# Side-chain substitutions in a minibinder against an archaeal molybdopterin-dependent oxidoreductase

A proline in a surface loop lies at the middle of the binding site on the target, a molybdopterin-dependent oxidoreductase from Archaea. Backbone groups on either side of it are open to hydrogen bonding, and hydrophobic and charged side chains lie nearby. The binder is a 64-residue miniprotein that meets this surface with two helices. Every structure and every effect on binding described here is predicted by computation, not measured.

Target sequence: MEGRRIPPGQKPIREFPLLSDGEIPRIDLSKWDLTVEGLVRNKLRLTWDELLVLPFISVTSDFHCVTGWSRLDNQWTGVRFVTIAKMADPLPDAKSVYMTADDGYTTSVFLRDLMEDDALLAYKFEDRPLDLNHGGPLRLVIPRKYAYKSIKWIRRIDFMAEQKVGYWEGRGYSDAADPWKEERYSSH

Starting binder sequence: QRINVEKLSREERLELMREAIRKQRIFNELSQEAKSEGDKELAEEKENKFIEAFLLYLRVKASM

Here is the predicted structure of the unmutated complex.
Amino acid sequence: MEGRRIPPGQKPIREFPLLSDGEIPRIDLSKWDLTVEGLVRNKLRLTWDELLVLPFISVTSDFHCVTGWSRLDNQWTGVRFVTIAKMADPLPDAKSVYMTADDGYTTSVFLRDLMEDDALLAYKFEDRPLDLNHGGPLRLVIPRKYAYKSIKWIRRIDFMAEQKVGYWEGRGYSDAADPWKEERYSSH
Amino acid sequence: QRINVEKLSREERLELMREAIRKQRIFNELSQEAKSEGDKELAEEKENKFIEAFLLYLRVKASM
């Protein structure tokens, strides 16, 4: 599979489909916060304005849905996950990050994967504010994983010793979620 | 050297908060300038100084 632009079993698309298993939440930025807790030395609670003060980066990356489509060359702007982790200062036993959305959706990702430079808490898409339907005001973008790991409407980040089963992982989807290895489903 | 915010007067806390905010702006600007010049090492150094100032701001805010 070396040299492929598109992971196995994926088709490139130009659209950015709306895939939702429930209602899209109503979010009031004046009451919005992001909490960072768990195995950290510094627990954080950031308002929207405080999040926007953080150093930002713009990255271009590909978006791979486990259902078989990929959208290439997406431009995201936001805060590197590394910046959040540096502020929170994880304890040595922190190996996993459990994330919770405004609508109650959850997923976990190994901390080592979130410490890569392409992992981003994004608030802009193609130089415009990230719209609500695609996960605004803030979503995770982790291009090396299938998109169910790129949690929309993020509100809570918990550093943990071990992976905690999230919404889709508890429904038979892979915890590893690597598109290049085609890891779509739990193995047993 | 860590400042013990709980031992400061309210006026001292407000002055510290204003200085922390000023440092955030300075180090964010310096980090972005280093990025634009391709100096990744300097950019990361300045971002770490931004983080220090930002965490101090949060500690002072929590004490008020």

In the starting model, binder N28 and K35 on helix 1 hydrogen-bond to the backbone of target V53 and F56, respectively, flanking the proline, P55. Binder helix 2 supplies the other contacts. Its E44, E47 and N48 face target R80, T83 and K86, while its F50, I51, F54, L55 and L58 cover a hydrophobic surface that includes target L46, V53, L54, P55 and M87. Binder Y57 and K61 engage target E50.

Each variant is compared with the baseline, the best design up to that point. Substitutions always refer to the binder.

1. With R22E and N48D, predicted binding is essentially unchanged. Position 22 on helix 1 makes no stable target contact as either residue. On helix 2, the hydrogen bond from binder N48 to target K86 becomes a salt bridge from D48. The added charge pairing brings no evident gain, possibly because the attraction is offset by the cost of removing water from the charged groups. The starting design remains the baseline.

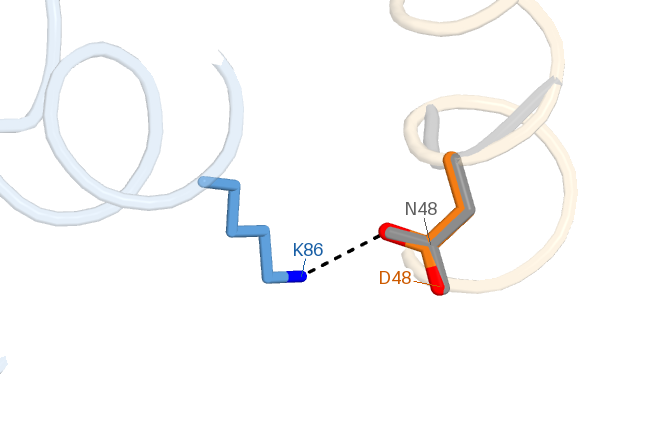
Binder N48D beside target K86, with the old side chain in gray, the new one in orange and the target in blue. Throughout, dashed lines are the polar contacts of just the one model drawn; the text counts only contacts that most of the models share.

2. The variant carrying E44R and F50L, both on helix 2, is far inferior by the score. Binder E44 forms salt bridges with target R80 and K86, whereas arginine brings a positive charge to this basic patch and only grazes K86. Binder F50 lies against target V53, L54 and P55, but leucine reaches only P55. Elsewhere, binder E47 loses its packing with target P55 and binder N48 its hydrogen bond to target K86, although binder Q24 gains a bond to the target V53 backbone. Charge reversal is a plausible cause, but its effect cannot be separated from that of the leucine. Neither substitution is kept.

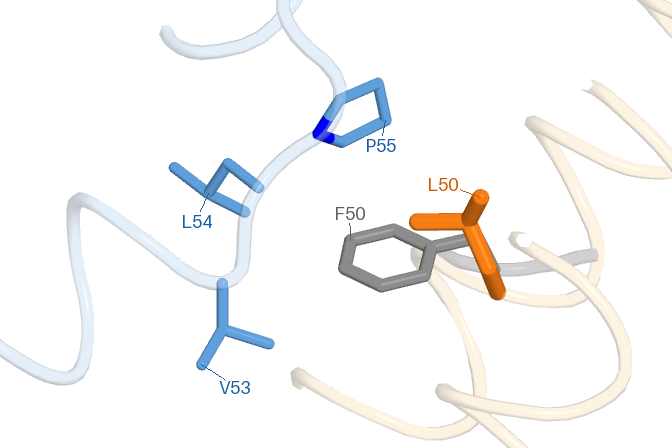
Binder F50L with target V53, L54 and P55.

3. E44D alone leaves predicted affinity about where it was. The shorter acid holds the salt bridge to target R80 and gives up the one to target K86. This suggests that a negative charge near the basic patch serves adequately without the full reach of glutamate. The baseline retains E44.

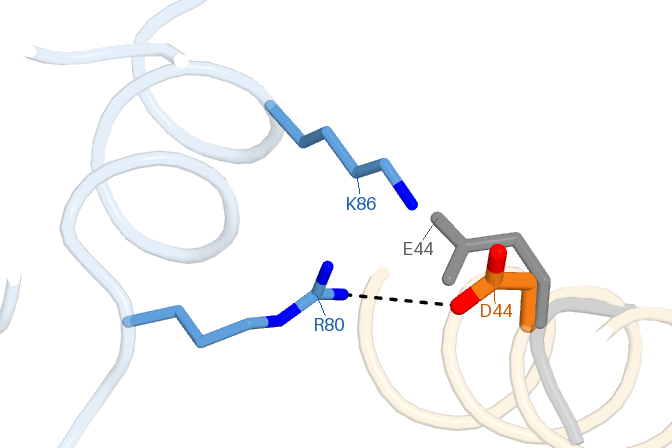
Binder E44D with target R80 and K86.

4. When K35W and F50M are introduced together, predicted affinity increases. On helix 1, the lysine's hydrogen bond to the target F56 backbone gives way to tryptophan packing against target I57 and R80. A broad indole ring is well suited to lying against both an aliphatic side chain and an arginine. On helix 2, methionine keeps the contacts with target L54 and P55 but not V53. Binder Q24 now rests against target V53 and bonds to its backbone, and binder Q32 gains contact with target P55. The benefit may come from this fuller engagement of helix 1, though it cannot be assigned to either substitution alone. Both enter the baseline.

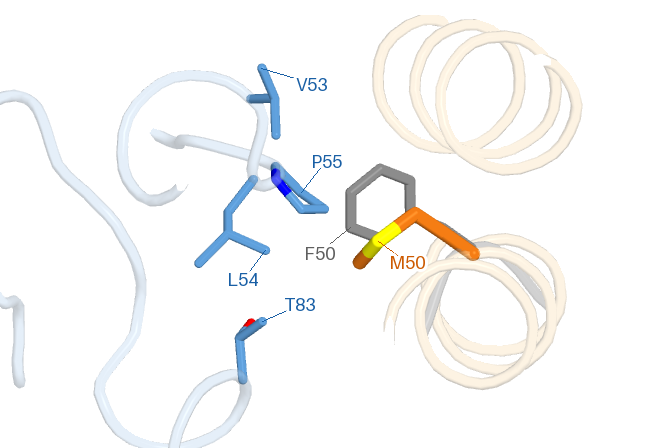
Binder F50M with target V53, L54, P55 and T83.

5. Made in the new baseline, E44D is about level by the score. Here binder E44 pairs with target R80 but also sits close to the like-charged target D117. Aspartate preserves the salt bridge and avoids that close approach. Any relief of repulsion appears too small to matter, and the substitution is not adopted.

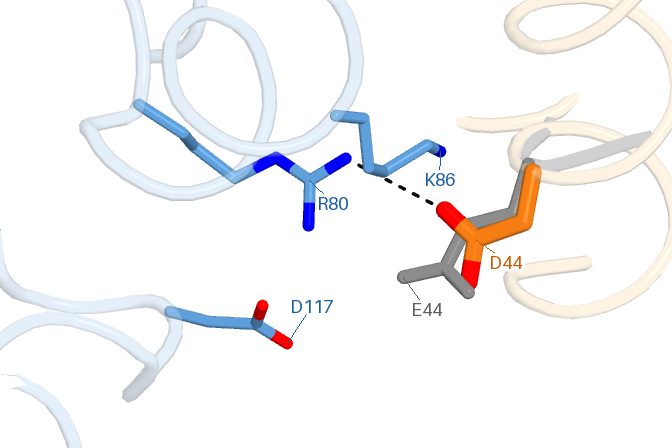
Binder E44D with target R80, K86 and D117.

6. K40A reduces predicted binding. Binder K40, on helix 2, forms a salt bridge with target D117, and alanine has no lasting contact to offer in its place. Packing is also lost between binder Q32 and target F56 and between binder W35 and target R80. Binder E44 is no longer close to target D117, but this does not compensate. The lysine probably contributes both through its own charge pair and by holding this end of the binder against the target, and it stays in the baseline.

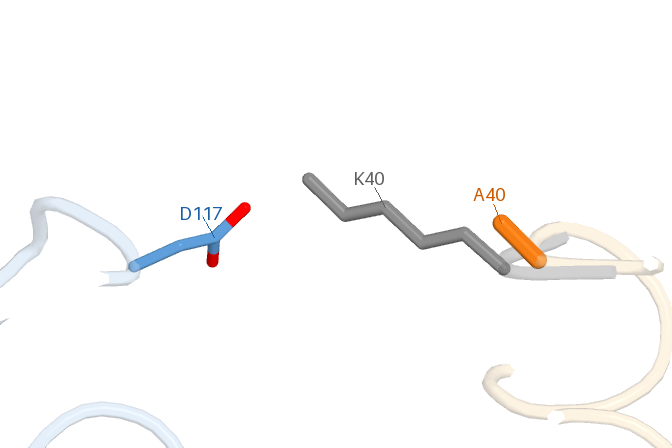
Binder K40A with target D117.

7. Predicted affinity decreases with Q24N. The glutamine on helix 1 lies against target V53 and hydrogen-bonds to its backbone, while asparagine, one methylene shorter, hardly reaches that residue. Binder N28 also loses its bond to the target V53 backbone, and binder N28 and Q32 both lose contact with target P55. New packing between binder I51 and target T83 does not make up the difference. Because the amide group is conserved, length seems to be the deciding property. Q24 is retained.

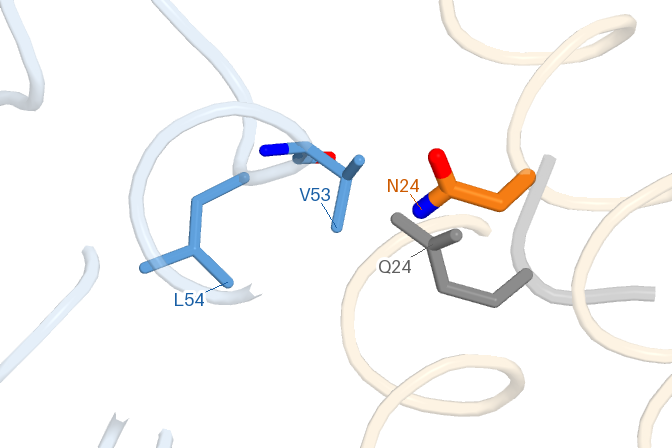
Binder Q24N with target V53 and L54.

8. Combining I51M and L58Y on helix 2 gives a variant that is far inferior by the score. In the baseline, binder I51 sits against target K86 and M87, and binder L58 against target L46. The variant cannot be placed reliably on the target, so no new contacts are available to explain the result. A bulky tyrosine or a longer, more flexible methionine might fit this surface poorly, but that is conjecture. Both substitutions are discarded.

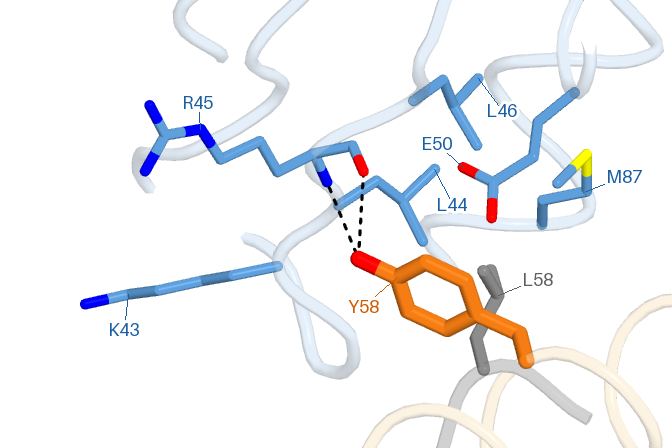
Binder L58Y with target L44, L46, E50 and M87 among the residues drawn.

9. With S31T, predicted binding is improved. Serine at this helix 1 position has no persistent target contact, whereas threonine packs against target P55. Binder E47 loses its own contact with that proline. Threonine keeps the hydroxyl and adds a methyl group, which probably gives the nonpolar proline ring a better surface to rest on. T31 joins W35 and M50 in the baseline.

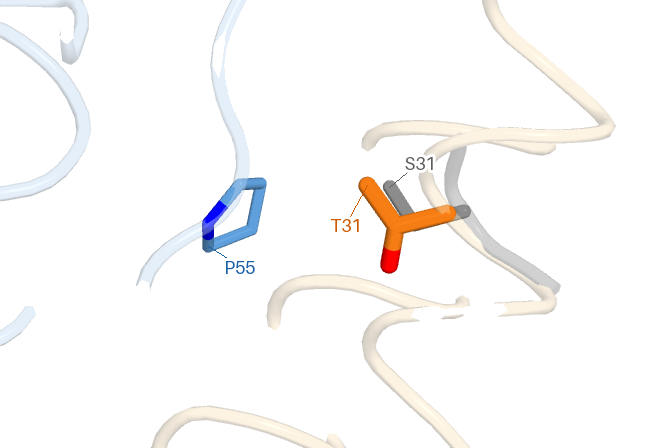
Binder S31T with target P55.

10. Q32N together with E44D produces no clear change in predicted affinity. Binder Q32, on helix 1, touches target P55 and F56 and hydrogen-bonds to the F56 backbone. Asparagine preserves the interactions with F56 but loses P55. Binder E44, which in this baseline pairs with target R80 and K86 and lies near target D117, keeps only the R80 salt bridge as aspartate. The surviving polar contacts seem sufficient, but neither substitution is carried forward.

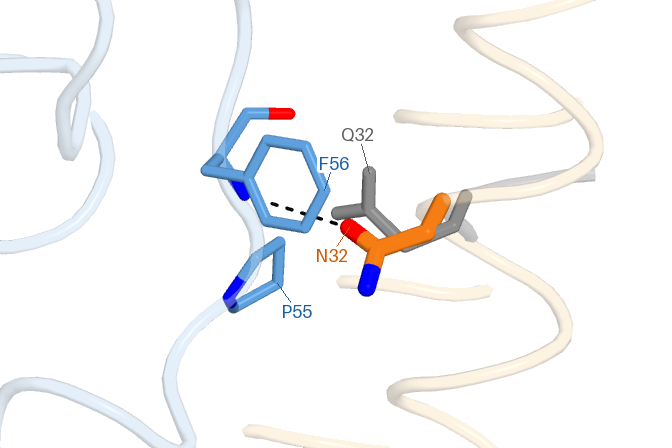
Binder Q32N with target P55 and F56.

11. On its own, Q32N leaves predicted binding effectively unchanged. The packing and backbone hydrogen bond at target F56 persist, while the contact with target P55 disappears, as does the packing of binder Q24 against target V53. Shortening an amide is thus tolerated at binder position 32, unlike position 24, probably because here the hydrogen bond survives. The baseline keeps Q32.

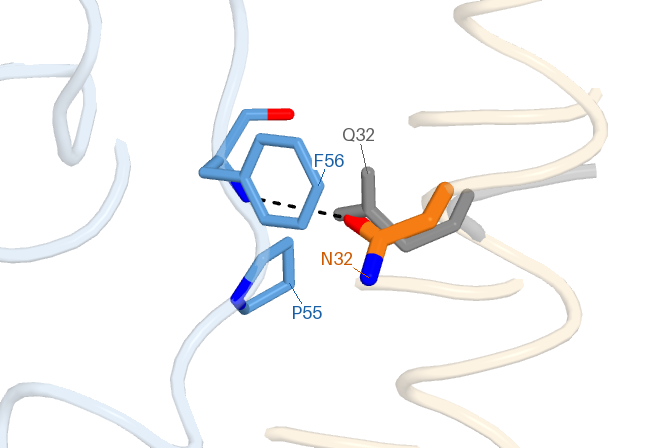
Binder Q32N beside target P55 and F56.

12. A variant with R13K and E44D is comparable to the baseline by the score. Neither arginine nor lysine at position 13, on helix 1, holds a contact with the target. In this model binder D44 reaches both target R80 and K86 and stays clear of target D117. Even this apparently favorable arrangement yields no gain, suggesting that the exact pairing of the acid matters little. Neither substitution is adopted.

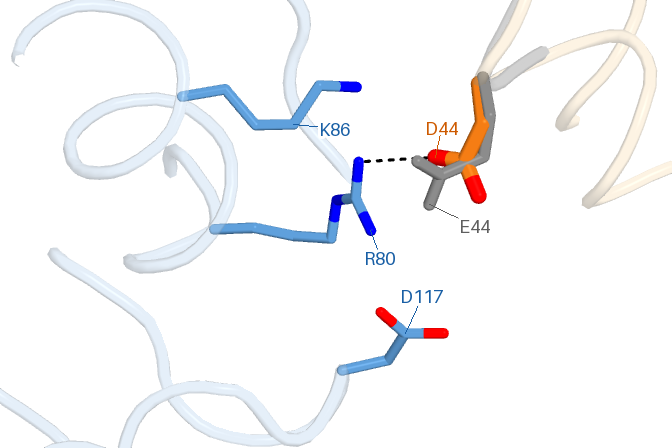
Binder E44D alongside target R80, K86 and D117.

13. Predicted affinity holds roughly steady with N28S and E44D. Serine on helix 1 reproduces the contacts of the asparagine, bonding to the target V53 backbone and touching target P55, so a small hydroxyl side chain appears able to stand in for the amide. Binder D44 pairs with target K86 but not R80, and binder W35 gains contact with target D117. The baseline is left as it is.

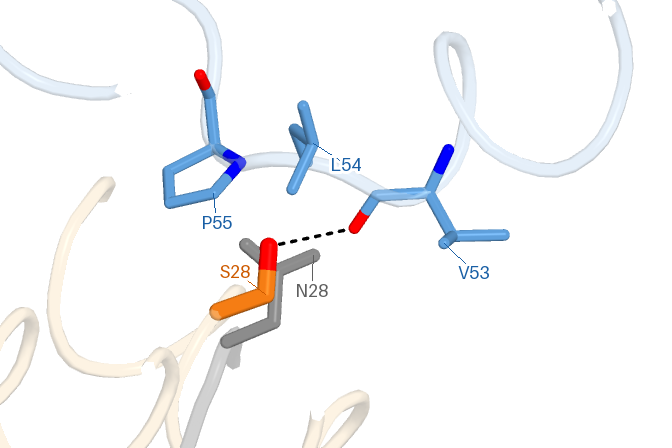
Binder N28S with target V53, L54 and P55.

14. Pairing S9T with Q32N leaves predicted binding about the same. Binder position 9 lies in a loop and has no regular contact with the target before or after. Binder N32 again keeps the packing and backbone bond at target F56 while losing target P55. The result matches that of Q32N alone, and neither substitution is kept.

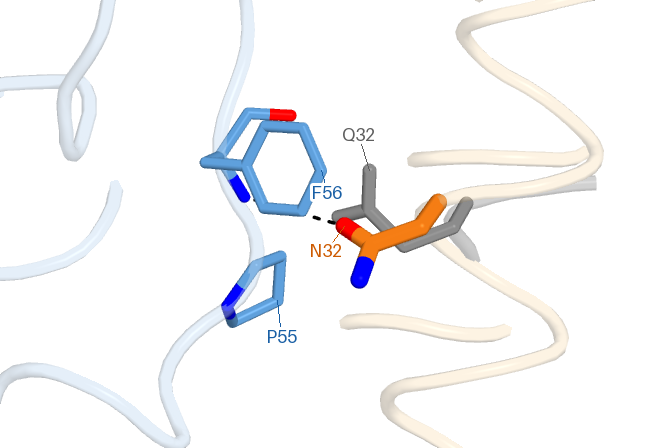
Binder Q32N next to target P55 and F56.

15. The variant with Q32N and E37D is neither clearly superior nor inferior by the score. Position 37 on helix 1 does not engage the target as either acid. The contacts change as in variant 11: binder N32 holds target F56 but not P55, and binder Q24 loses its packing against target V53. A conservative change outside the interface appears to add nothing, and the baseline stands.

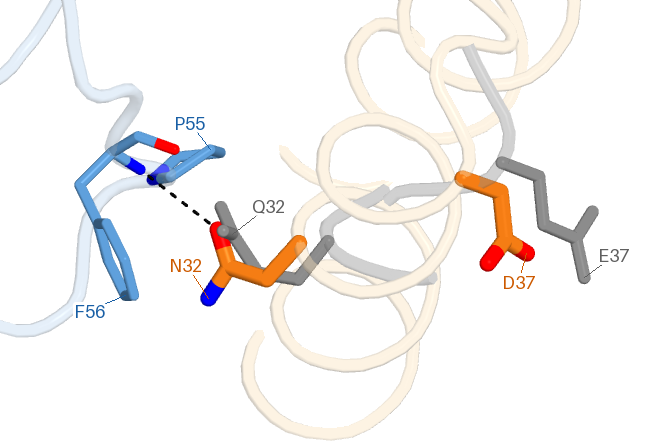
Binder Q32N and E37D with target P55 and F56.

16. After F54M, predicted binding is approximately unchanged. Binder F54, on helix 2, spans target L46, E50, V53, L54 and M87. Methionine retains only target E50, while binder L55 gains contact with target N42. The contacts do not explain why so much packing can be lost at no evident cost, although methionine remains a large hydrophobic residue. F54 stays in the baseline.

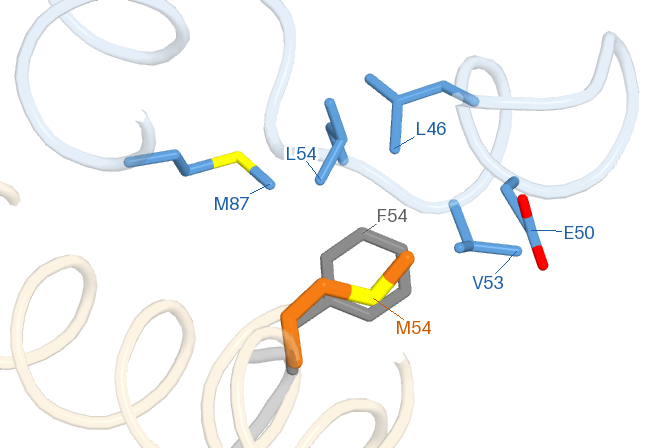
Binder F54M with target L46, E50, V53, L54 and M87.

17. With Q32D and W35F, both on helix 1, predicted affinity decreases. Aspartate keeps the packing and backbone bond at target F56 and loses target P55, the same pattern that asparagine shows without penalty. Phenylalanine still lies against target R80 but no longer reaches target I57. The smaller ring may be responsible, or the new negative charge at binder position 32, and this variant does not distinguish between them. Neither is carried forward.

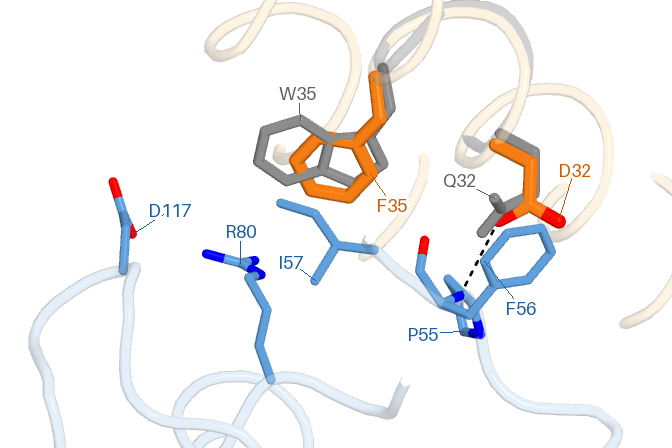
Binder W35F and Q32D with target P55, F56, I57, R80 and D117.

18. Q24K combined with F54V sharply reduces predicted binding. Lysine loses the glutamine's packing and backbone hydrogen bond at target V53 and only brushes that residue. Valine exchanges the broad hydrophobic coverage of phenylalanine for a marginal contact with target M87, and binder Q32 loses contact with target P55. Variant 7 shows that binder position 24 is sensitive, while variant 16 shows that lost packing at binder position 54 need not be costly. Valine is, however, smaller than methionine and less favorable in a helix, so both substitutions may contribute. Both are discarded.

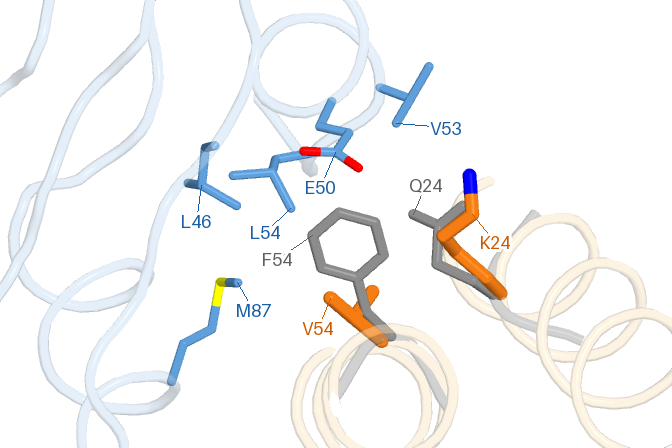
Binder F54V and Q24K with target L46, E50, V53, L54 and M87.

The best design overall is variant 9, which carries S31T, K35W and F50M. It is superior to the starting design by the score, and its interface is predicted with confidence.

Final binder sequence: QRINVEKLSREERLELMREAIRKQRIFNELTQEAWSEGDKELAEEKENKMIEAFLLYLRVKASM

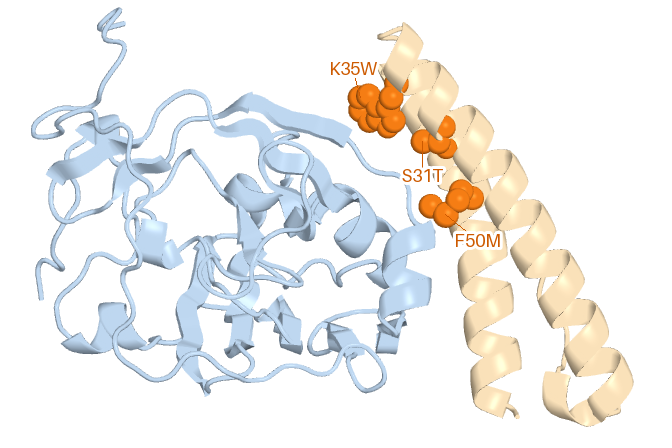
The whole final complex, with the target in pale blue, the binder in pale orange and the side chains introduced by S31T, K35W and F50M as orange spheres.

The predictions favor a binder that packs closely around target P55 and hydrogen-bonds to the backbone on both sides of it. On helix 1, this means glutamine at position 24 to reach target V53, and threonine at position 31 against the proline. Binder positions 28 and 32 accept shorter neutral polar residues that preserve their bonds to the target backbone. Tryptophan at binder position 35, over target I57 and R80, is favored in combination with methionine at position 50, over target L54 and P55.

On helix 2, the predictions favor complementary charges: lysine at position 40 for target D117, and an acid of either length at position 44 for target R80 and K86. Binder I51, F54, L55 and L58 cover the hydrophobic surface around target L46 and M87, with methionine tolerated at position 54. Binder E47, Y57 and K61 add modelled polar contacts whose importance is untested.

The clearest changes to avoid are shortening binder Q24 and removing the K40 side chain. The pairs E44R with F50L, I51M with L58Y, and Q24K with F54V are strongly disfavored, and Q32D with W35F less so, although the share of each substitution is unresolved. Variants that alter positions outside the interface show no predicted gain.